Redesigning a nanobody against ferrous iron transport protein A

The target was bacterial ferrous iron transport protein A: MVIENKDLKSDSKPRTVAEMGCGECATICKLSGEHLGQNSPCIKLLELGFTPGQLVTIIAKSPFQDPVAVCVRGTVIALRKQEAECIQV

The starting nanobody, numbered sequentially along its chain: QVQLQESGGGLVQAGGSLRLSCAASGRTIGDYLIGWYRQAPGKERELVATILSESNIHYADSVRGRFTIARDNAKNTVYLQMNSLNPEDTAVYYCNALDMGSSESFTPGYWGQGTQVTVSS

Predicted complex (target, then binder):
């Protein structure tokens, strides 16, 4: 019996801040952007307080969902879509 | 560079009303995301309400139905009408203006200096 098949791992991908709706609040699971190499925003995101276990709230999105305005630990900041895609929730 | 000045705070009895103003200078803020935030002593600053456009407004659950945010582009000013105030609304209220049209990464918003609201029982 294979329990991993019930994990839905084969058909799902991690949800990110980029897919959250306005006003939605979620807990950060992890940051993932190492495939972007030296252009990865993950170190800067960590410095700004986007850490695992931290709540993040979507304040607003522009019409093309880039940028997205978020609040984390009382800091209000606009993220590019690529940056928001690095924050798994 | 944009400068923000909050006003309209003060002492009010529970159940009362106040209207806060966030007046901007130095730059037109009609296209900015404007938000009201509050911070009570010993607590983190929390979101109260935001407006990007007439069809893009958000309220914190704790204030929904009691507070109304509105923008007056002619005066380059955003207002927060606060009704049915209770002591838990006591805080310094801050305005934040965030340029949503910038192409730069990690664009921070601009903060005002804050205005004190005190609600007595």
């Amino acid at each position: 019996m294979v329990i991993e098949n019930k994990d839905l791992k084969s058909d799902s991908k991690p949800r990110t801040v980029a897919e959250m709706g306005c006003g939605e609040c979620a807990t950060i699971c992890k940051l993932s952007g190492e495939h972007l190499g030296q252009n990865s925003p993950c170190i800067k995101l960590l410095e700004l307080g986007f850490t695992p276990g931290q709540l993040v709230t979507i304040i607003a999105k522009s019409p093309f969902q880039d940028p997205v305005a978020v609040c984390v630990r009382g800091t209000v900041i606009a993220l590019r879509k690529q940056e928001a895609e690095c924050i798994q929730v | 560079q944009v400068q923000l000045q909050e006003s309209g705070g003060g002492l009010v009895q529970a159940g009362g009303s106040l209207r806060l103003s966030c007046a901007a200078s130095g730059r037109t803020i009609g296209d900015y995301l404007i938000g009201w935030y509050r911070q009570a002593p010993g607590k983190e600053r929390e979101l109260v309400a935001t407006i990007l456009s007439e069809s893009n407004i958000h309220y914190a659950d704790s204030v929904r139905g009691r507070f109304t945010i509105a923008r007056d582009n002619a005066k380059n000013t955003v207002y927060l009408q606060m009704n049915s105030l209770n002591p838990e609304d006591t805080a310094v209220y801050y305005c934040n203006a965030l340029d949503m049209g910038s192409s730069e990464s990690f664009t921070p918003g601009y903060w005002g200096q804050g205005t004190q609201v005190t609600v007595s029982s």

All structures and binding changes described here are computational predictions, not observations.

The first variant was S103Y/T107M, in the nanobody's CDR3 loop. S103 grazed target R80, while T107 made a backbone-to-backbone hydrogen bond with target A78. The pair was predicted to be neutral, and the starting design remained the incumbent. Tyrosine rested against R80, and methionine kept the A78 bond, which needs no particular side chain.

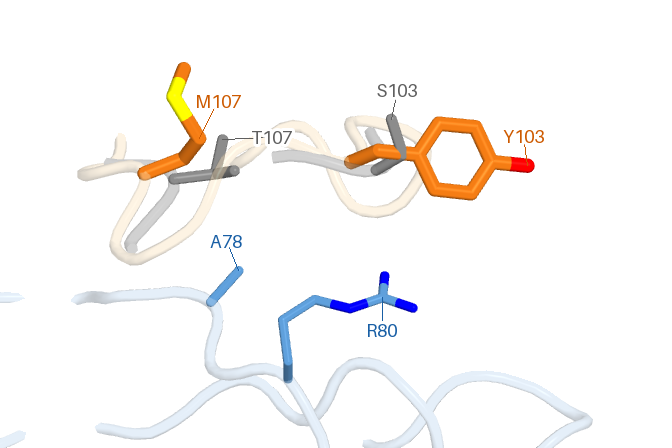
S103Y/T107M near target A78 and R80, with old side chains in gray, new ones in orange and target residues in blue. In every panel, a dashed line is a polar contact in that particular model; the description keeps to bonds found in a majority of the models.

G109Q changed a CDR3 glycine whose backbone paired with that of V76, on a target strand. The substitution was predicted to be beneficial and became the incumbent. Glutamine hydrogen-bonded to the V76 backbone, and nearby packing shifted. Its amide may suit the exposed polar groups of a strand edge.

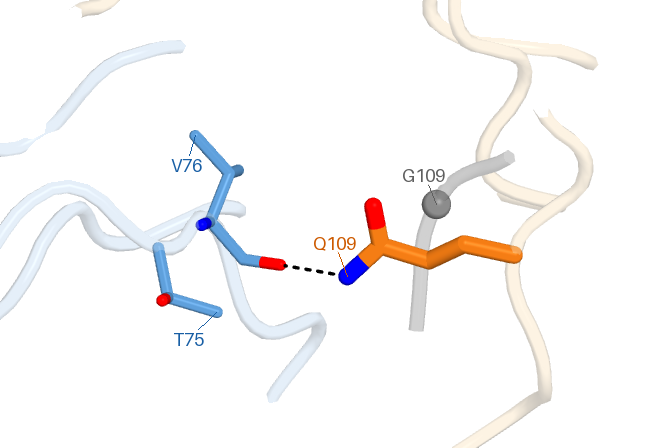
G109Q beside target T75 and V76.

S105K replaced a CDR3 serine that hydrogen-bonded to E83, on a target helix. A large loss was predicted. Lysine lay against E83 but formed neither a hydrogen bond nor a salt bridge, despite the opposite charges. Its length, or its charge near target R80, may have been a poor fit.

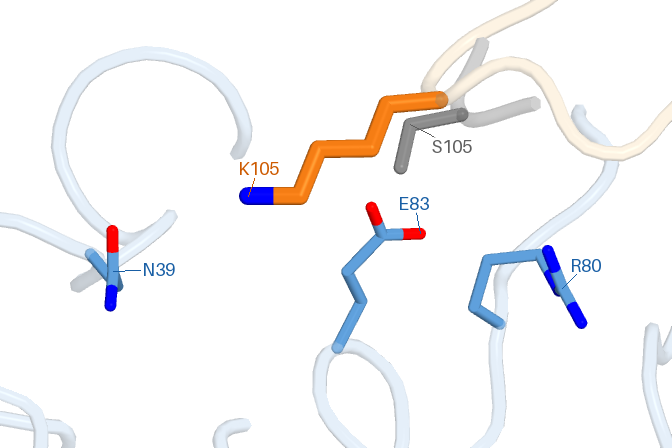
S105K with target N39, R80 and E83.

Next came L98M/S103N, both in CDR3. L98 packed against target V76, I77 and A78, and S103 lightly touched R80. This variant was predicted to be deleterious. Methionine kept the same partners, and the backbone bond to R80 moved from binder S102 to N103, so the contacts offered no clear explanation.

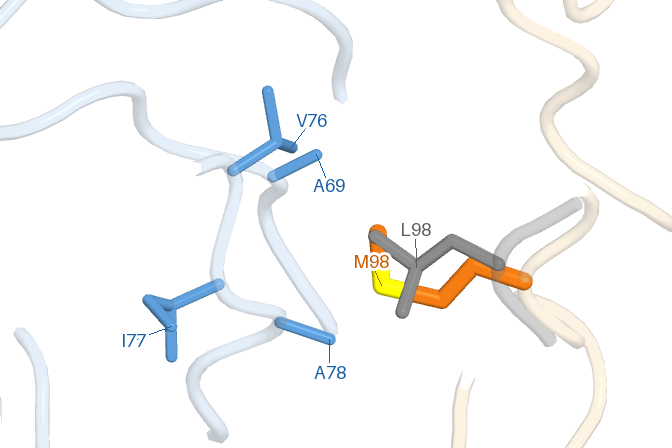
L98M near target V76, I77 and A78.

S103P/T107H altered the serine beside target R80 and a threonine with no stable contact in the incumbent. The prediction was a loss. Histidine reached target P67, A78 and R80, while proline only brushed R80. Proline's rigidity may have strained the loop, though the two effects could not be separated.

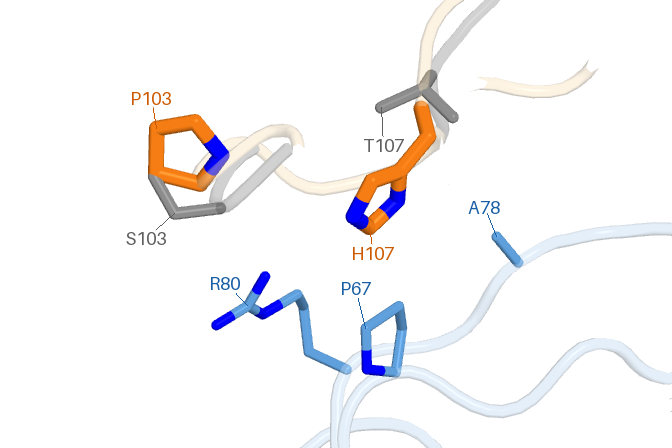
S103P/T107H near target P67, A78 and R80.

L98S/S105T exchanged the leucine lying on target V76 through A78 and the serine bonded to E83. It was predicted to be strongly deleterious. S98 hardly reached A78, and T105 made no bond to E83. Removing a large nonpolar side chain from the strand probably contributed.

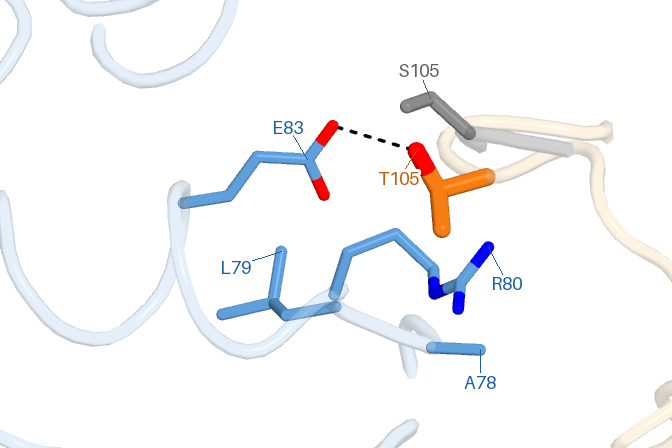
S105T near target R80 and E83.

L52Q/L98M combined a change in CDR2, where L52 skimmed target A60, K61 and S62, with another at the leucine covering V76 through A78. The model predicted a large loss. Methionine again kept those contacts, and glutamine bonded to the target's K61 backbone, but binder N56 lost its own bond there. The new bond may simply have displaced an old one, although that hardly explained so large a drop.

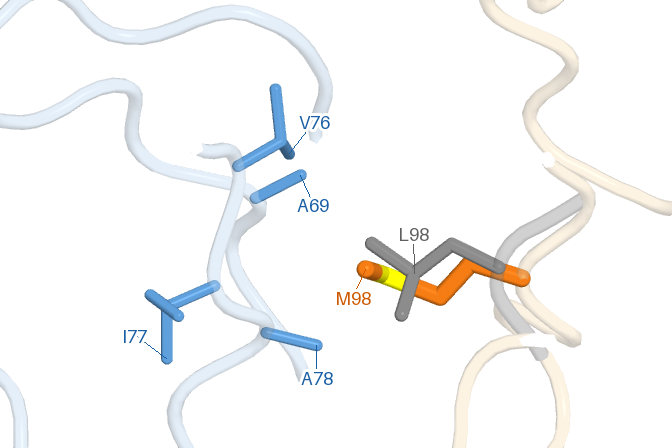
L98M against target V76, I77 and A78.

In L33V/F106K, the CDR1 leucine had light contact with target I59, A60, A69 and V76, and the CDR3 phenylalanine packed against helix residues K44, L45, L48 and E83. A large predicted loss followed. Valine only grazed the two alanines, and K106 found no lasting contact. A charged side chain was probably a poor replacement for a ring nestled against leucines and beside another lysine.

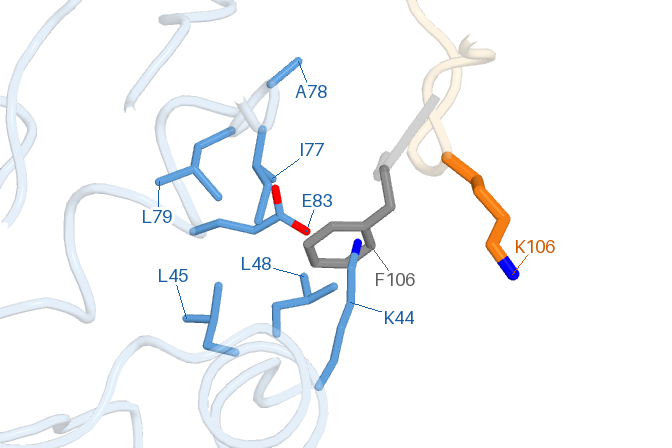
F106K among target K44, L45, L48 and E83.

L33R changed only the CDR1 leucine near target I59, A60, A69 and V76. It was predicted to be strongly deleterious. The model could not place the nanobody reliably, leaving no contacts to interpret. A long, charged side chain plausibly could not fit against this nonpolar patch.

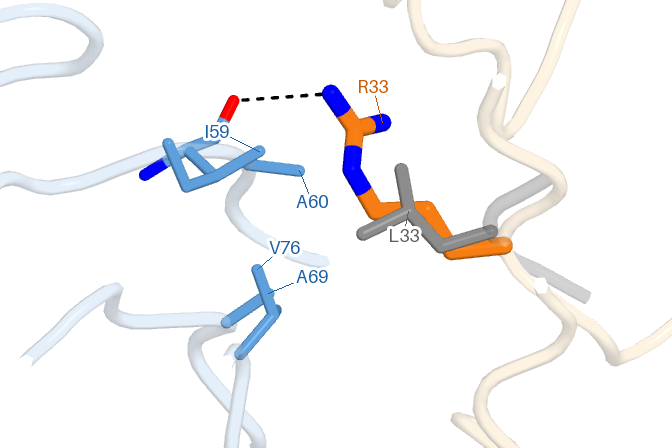
L33R with target I59, A60, A69 and V76.

S103R/T107I returned to the serine grazing target R80 and the threonine without a stable partner. This pair gave a predicted gain and became the incumbent. Arginine formed a salt bridge with target D66, bonded to its backbone and lay against R80, to which its own backbone also bonded. Isoleucine packed against target P67 and A78. Together these apparently outweighed the like charge of R80 and the loss of binder S105's bond to E83.

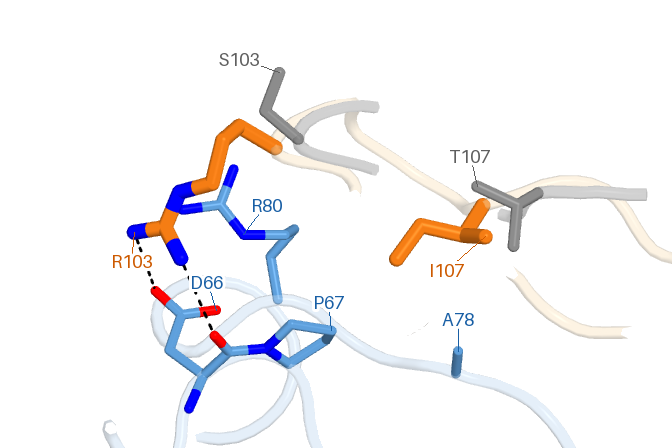
S103R/T107I with target D66, P67, A78 and R80.

M100H/R103W replaced that arginine, bridged to target D66, and a CDR3 methionine spread over target K61, P67, V68 and A69. The result was a large predicted loss, and no trustworthy arrangement of the complex emerged. Tryptophan cannot form a salt bridge, and histidine is stiffer and more polar than methionine, so either could have been responsible.

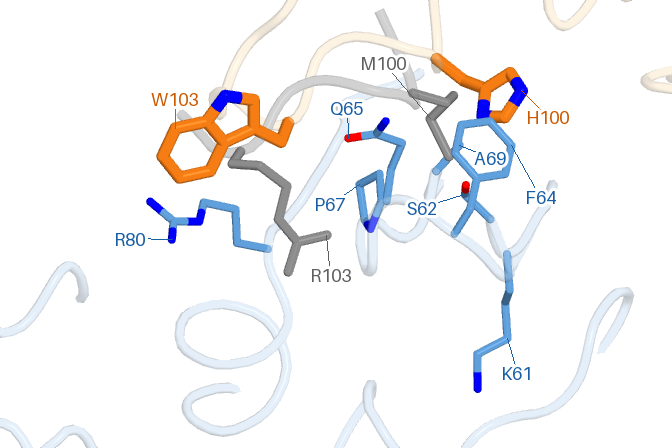
M100H/R103W near target K61, P67, A69 and R80.

L98V/M100I changed the leucine then resting on target V76 and A78 and the methionine spanning K61 and P67 through A69. It was predicted to be strongly deleterious. Valine scarcely touched its partners, and isoleucine retained only P67. Both were still hydrophobic, which suggested that reach mattered too.

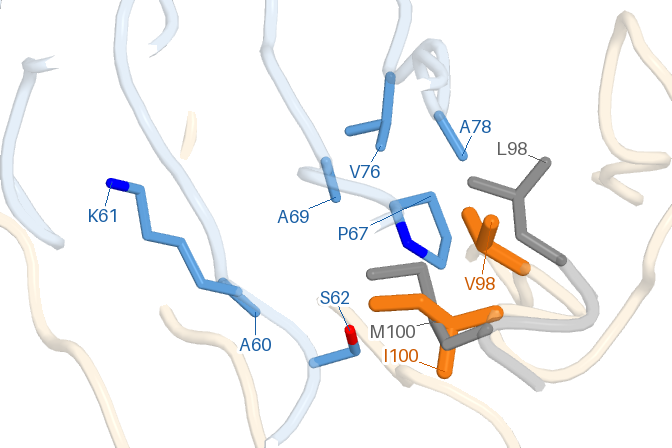
L98V/M100I near target P67, A69, V76 and A78.

L33M/L52Q altered leucines with only glancing contacts, L33 near target I59, A60, A69 and V76, and L52 near A60 and K61. The prediction was a loss. Methionine settled against I59 and A69, while glutamine just brushed A60. Elsewhere, binder R103 lost its salt bridge and binder T50 left I59, which may have outweighed the closer local packing.

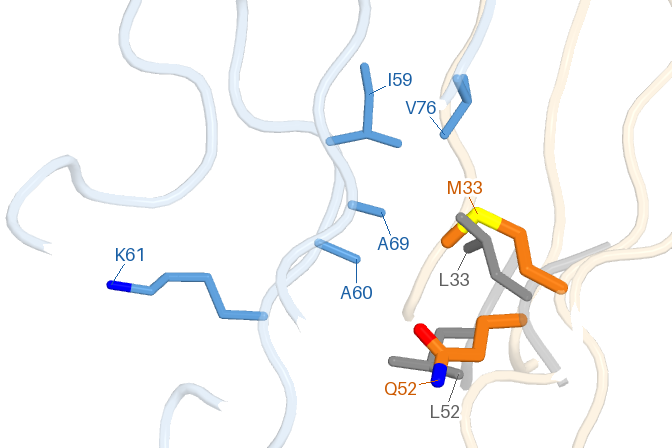
L33M/L52Q near target I59, A60, K61 and A69.

L52W/F106I changed the leucine beside target A60 and K61 and the phenylalanine then packed among P41, K44, L45, L48 and E83. This was predicted to be deleterious. Tryptophan covered A60 through S62, but isoleucine kept only K44, and the backbone bond from position 106 to E83 disappeared. The smaller side chain probably left the helical pocket underfilled.

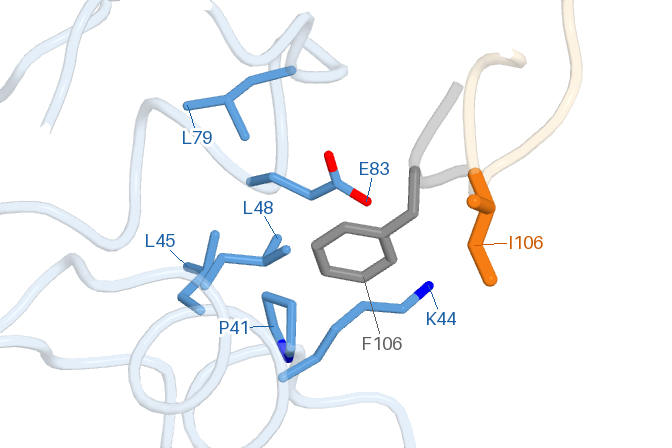
F106I with target P41, K44, L45, L48 and E83.

N56Q/L98I involved a CDR2 asparagine resting on target A60 and the leucine over V76 and A78. The variant was predicted to be beneficial and took over as the incumbent. Glutamine, one carbon longer, kept A60 and reached the K61 backbone with a hydrogen bond. Isoleucine packed only against V76, and binder Q109 regained a bond to the V76 backbone that had lapsed. The added bonds may explain the gain, but neither substitution was tested alone.

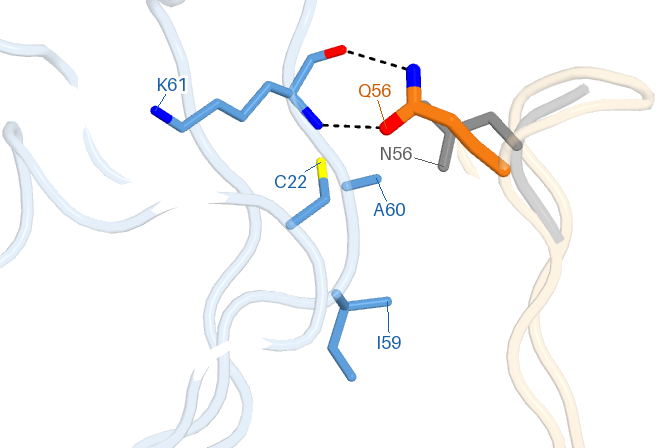
N56Q beside target I59, A60 and K61.

F106Y/I107Y replaced the phenylalanine in the target's helical pocket and the isoleucine on P67 and A78. A large loss was predicted. Y107 kept its partners and added a hydrogen bond to R80, but Y106 had no stable contact, and binder R103 lost its bonds to D66. The pocket may not accommodate a hydroxyl, or the larger neighbor may have displaced the loop.

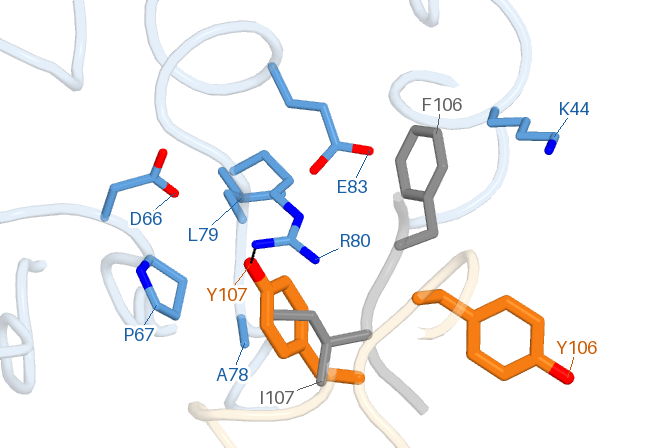
F106Y/I107Y near target K44, P67, A78 and R80.

I98L/F106L restored leucine at the position over target V76 and again changed the phenylalanine among P41, K44, L45, L48 and E83. It was predicted to be deleterious. L98 recovered A78, but L106 touched only K44. As with isoleucine, an aliphatic side chain seemed unable to fill the ring's place.

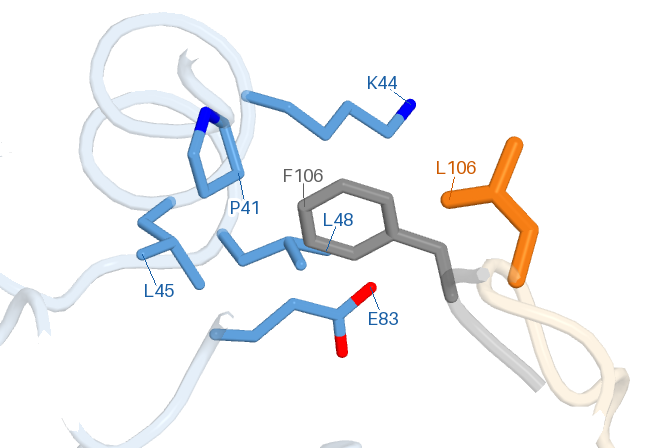
F106L with target P41, K44, L45, L48 and E83.

S102Q/R103F changed a CDR3 serine skimming target P67 and R80 and the arginine paired with D66. The outcome was a predicted loss. Glutamine remained peripheral, and phenylalanine kept the packing and backbone bond with R80 but lost D66. The missing charge pair was the likeliest cause, even though binder S105 regained its bond to E83.

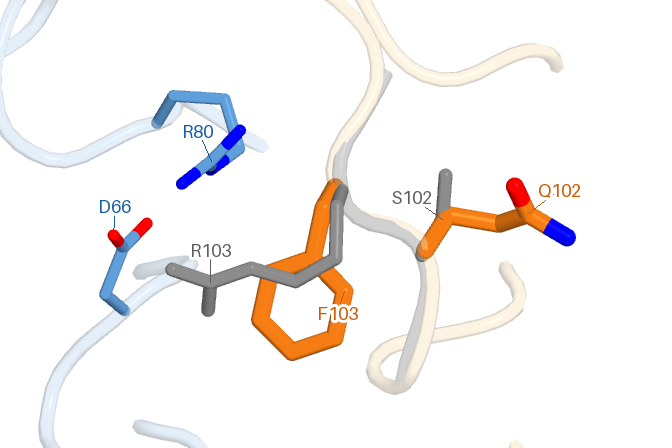
S102Q/R103F near target D66 and R80.

The best design overall carried N56Q/L98I/S103R/T107I/G109Q. It showed a large predicted gain over the start, with a confidently modelled interface.

Its sequence was: QVQLQESGGGLVQAGGSLRLSCAASGRTIGDYLIGWYRQAPGKERELVATILSESQIHYADSVRGRFTIARDNAKNTVYLQMNSLNPEDTAVYYCNAIDMGSRESFIPQYWGQGTQVTVSS

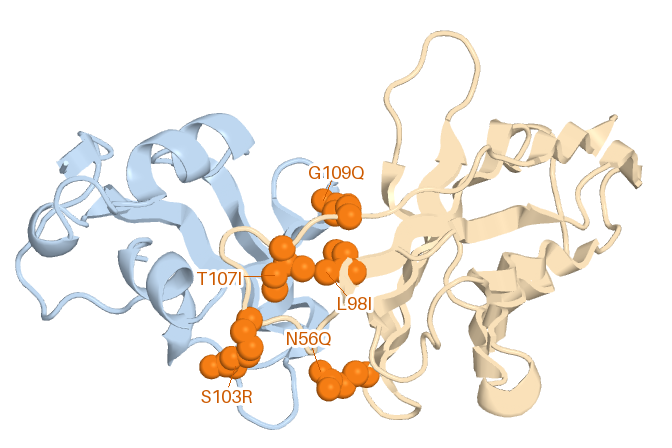
The final complex, with the target in pale blue, the binder in pale orange and the changed side chains as orange spheres.

For this target, the predictions favor a binder that combines hydrophobic packing with well-placed polar bonds. In CDR3, they favor phenylalanine at 106 for the pocket around target P41, K44, L45 and L48, methionine at 100 across P67 through A69, isoleucine or leucine at 98 on V76, and isoleucine at 107 against P67 and A78. Arginine at 103 supplies the charge pair with target D66. Glutamines at 56 and 109 reach the target backbone at K61 and V76, while binder Y37 and L47 add contacts at V76, and T50, L52 and H58 cover I59 and A60.

The predictions disfavor arginine at binder position 33 and lysine at 105, each costly on its own. Variants that shortened 98, replaced M100, F106 or R103, or changed L52 also lost ground, although those substitutions always came in pairs. New contacts were generally not favored when they came at the expense of the F106 pocket or the D66 salt bridge.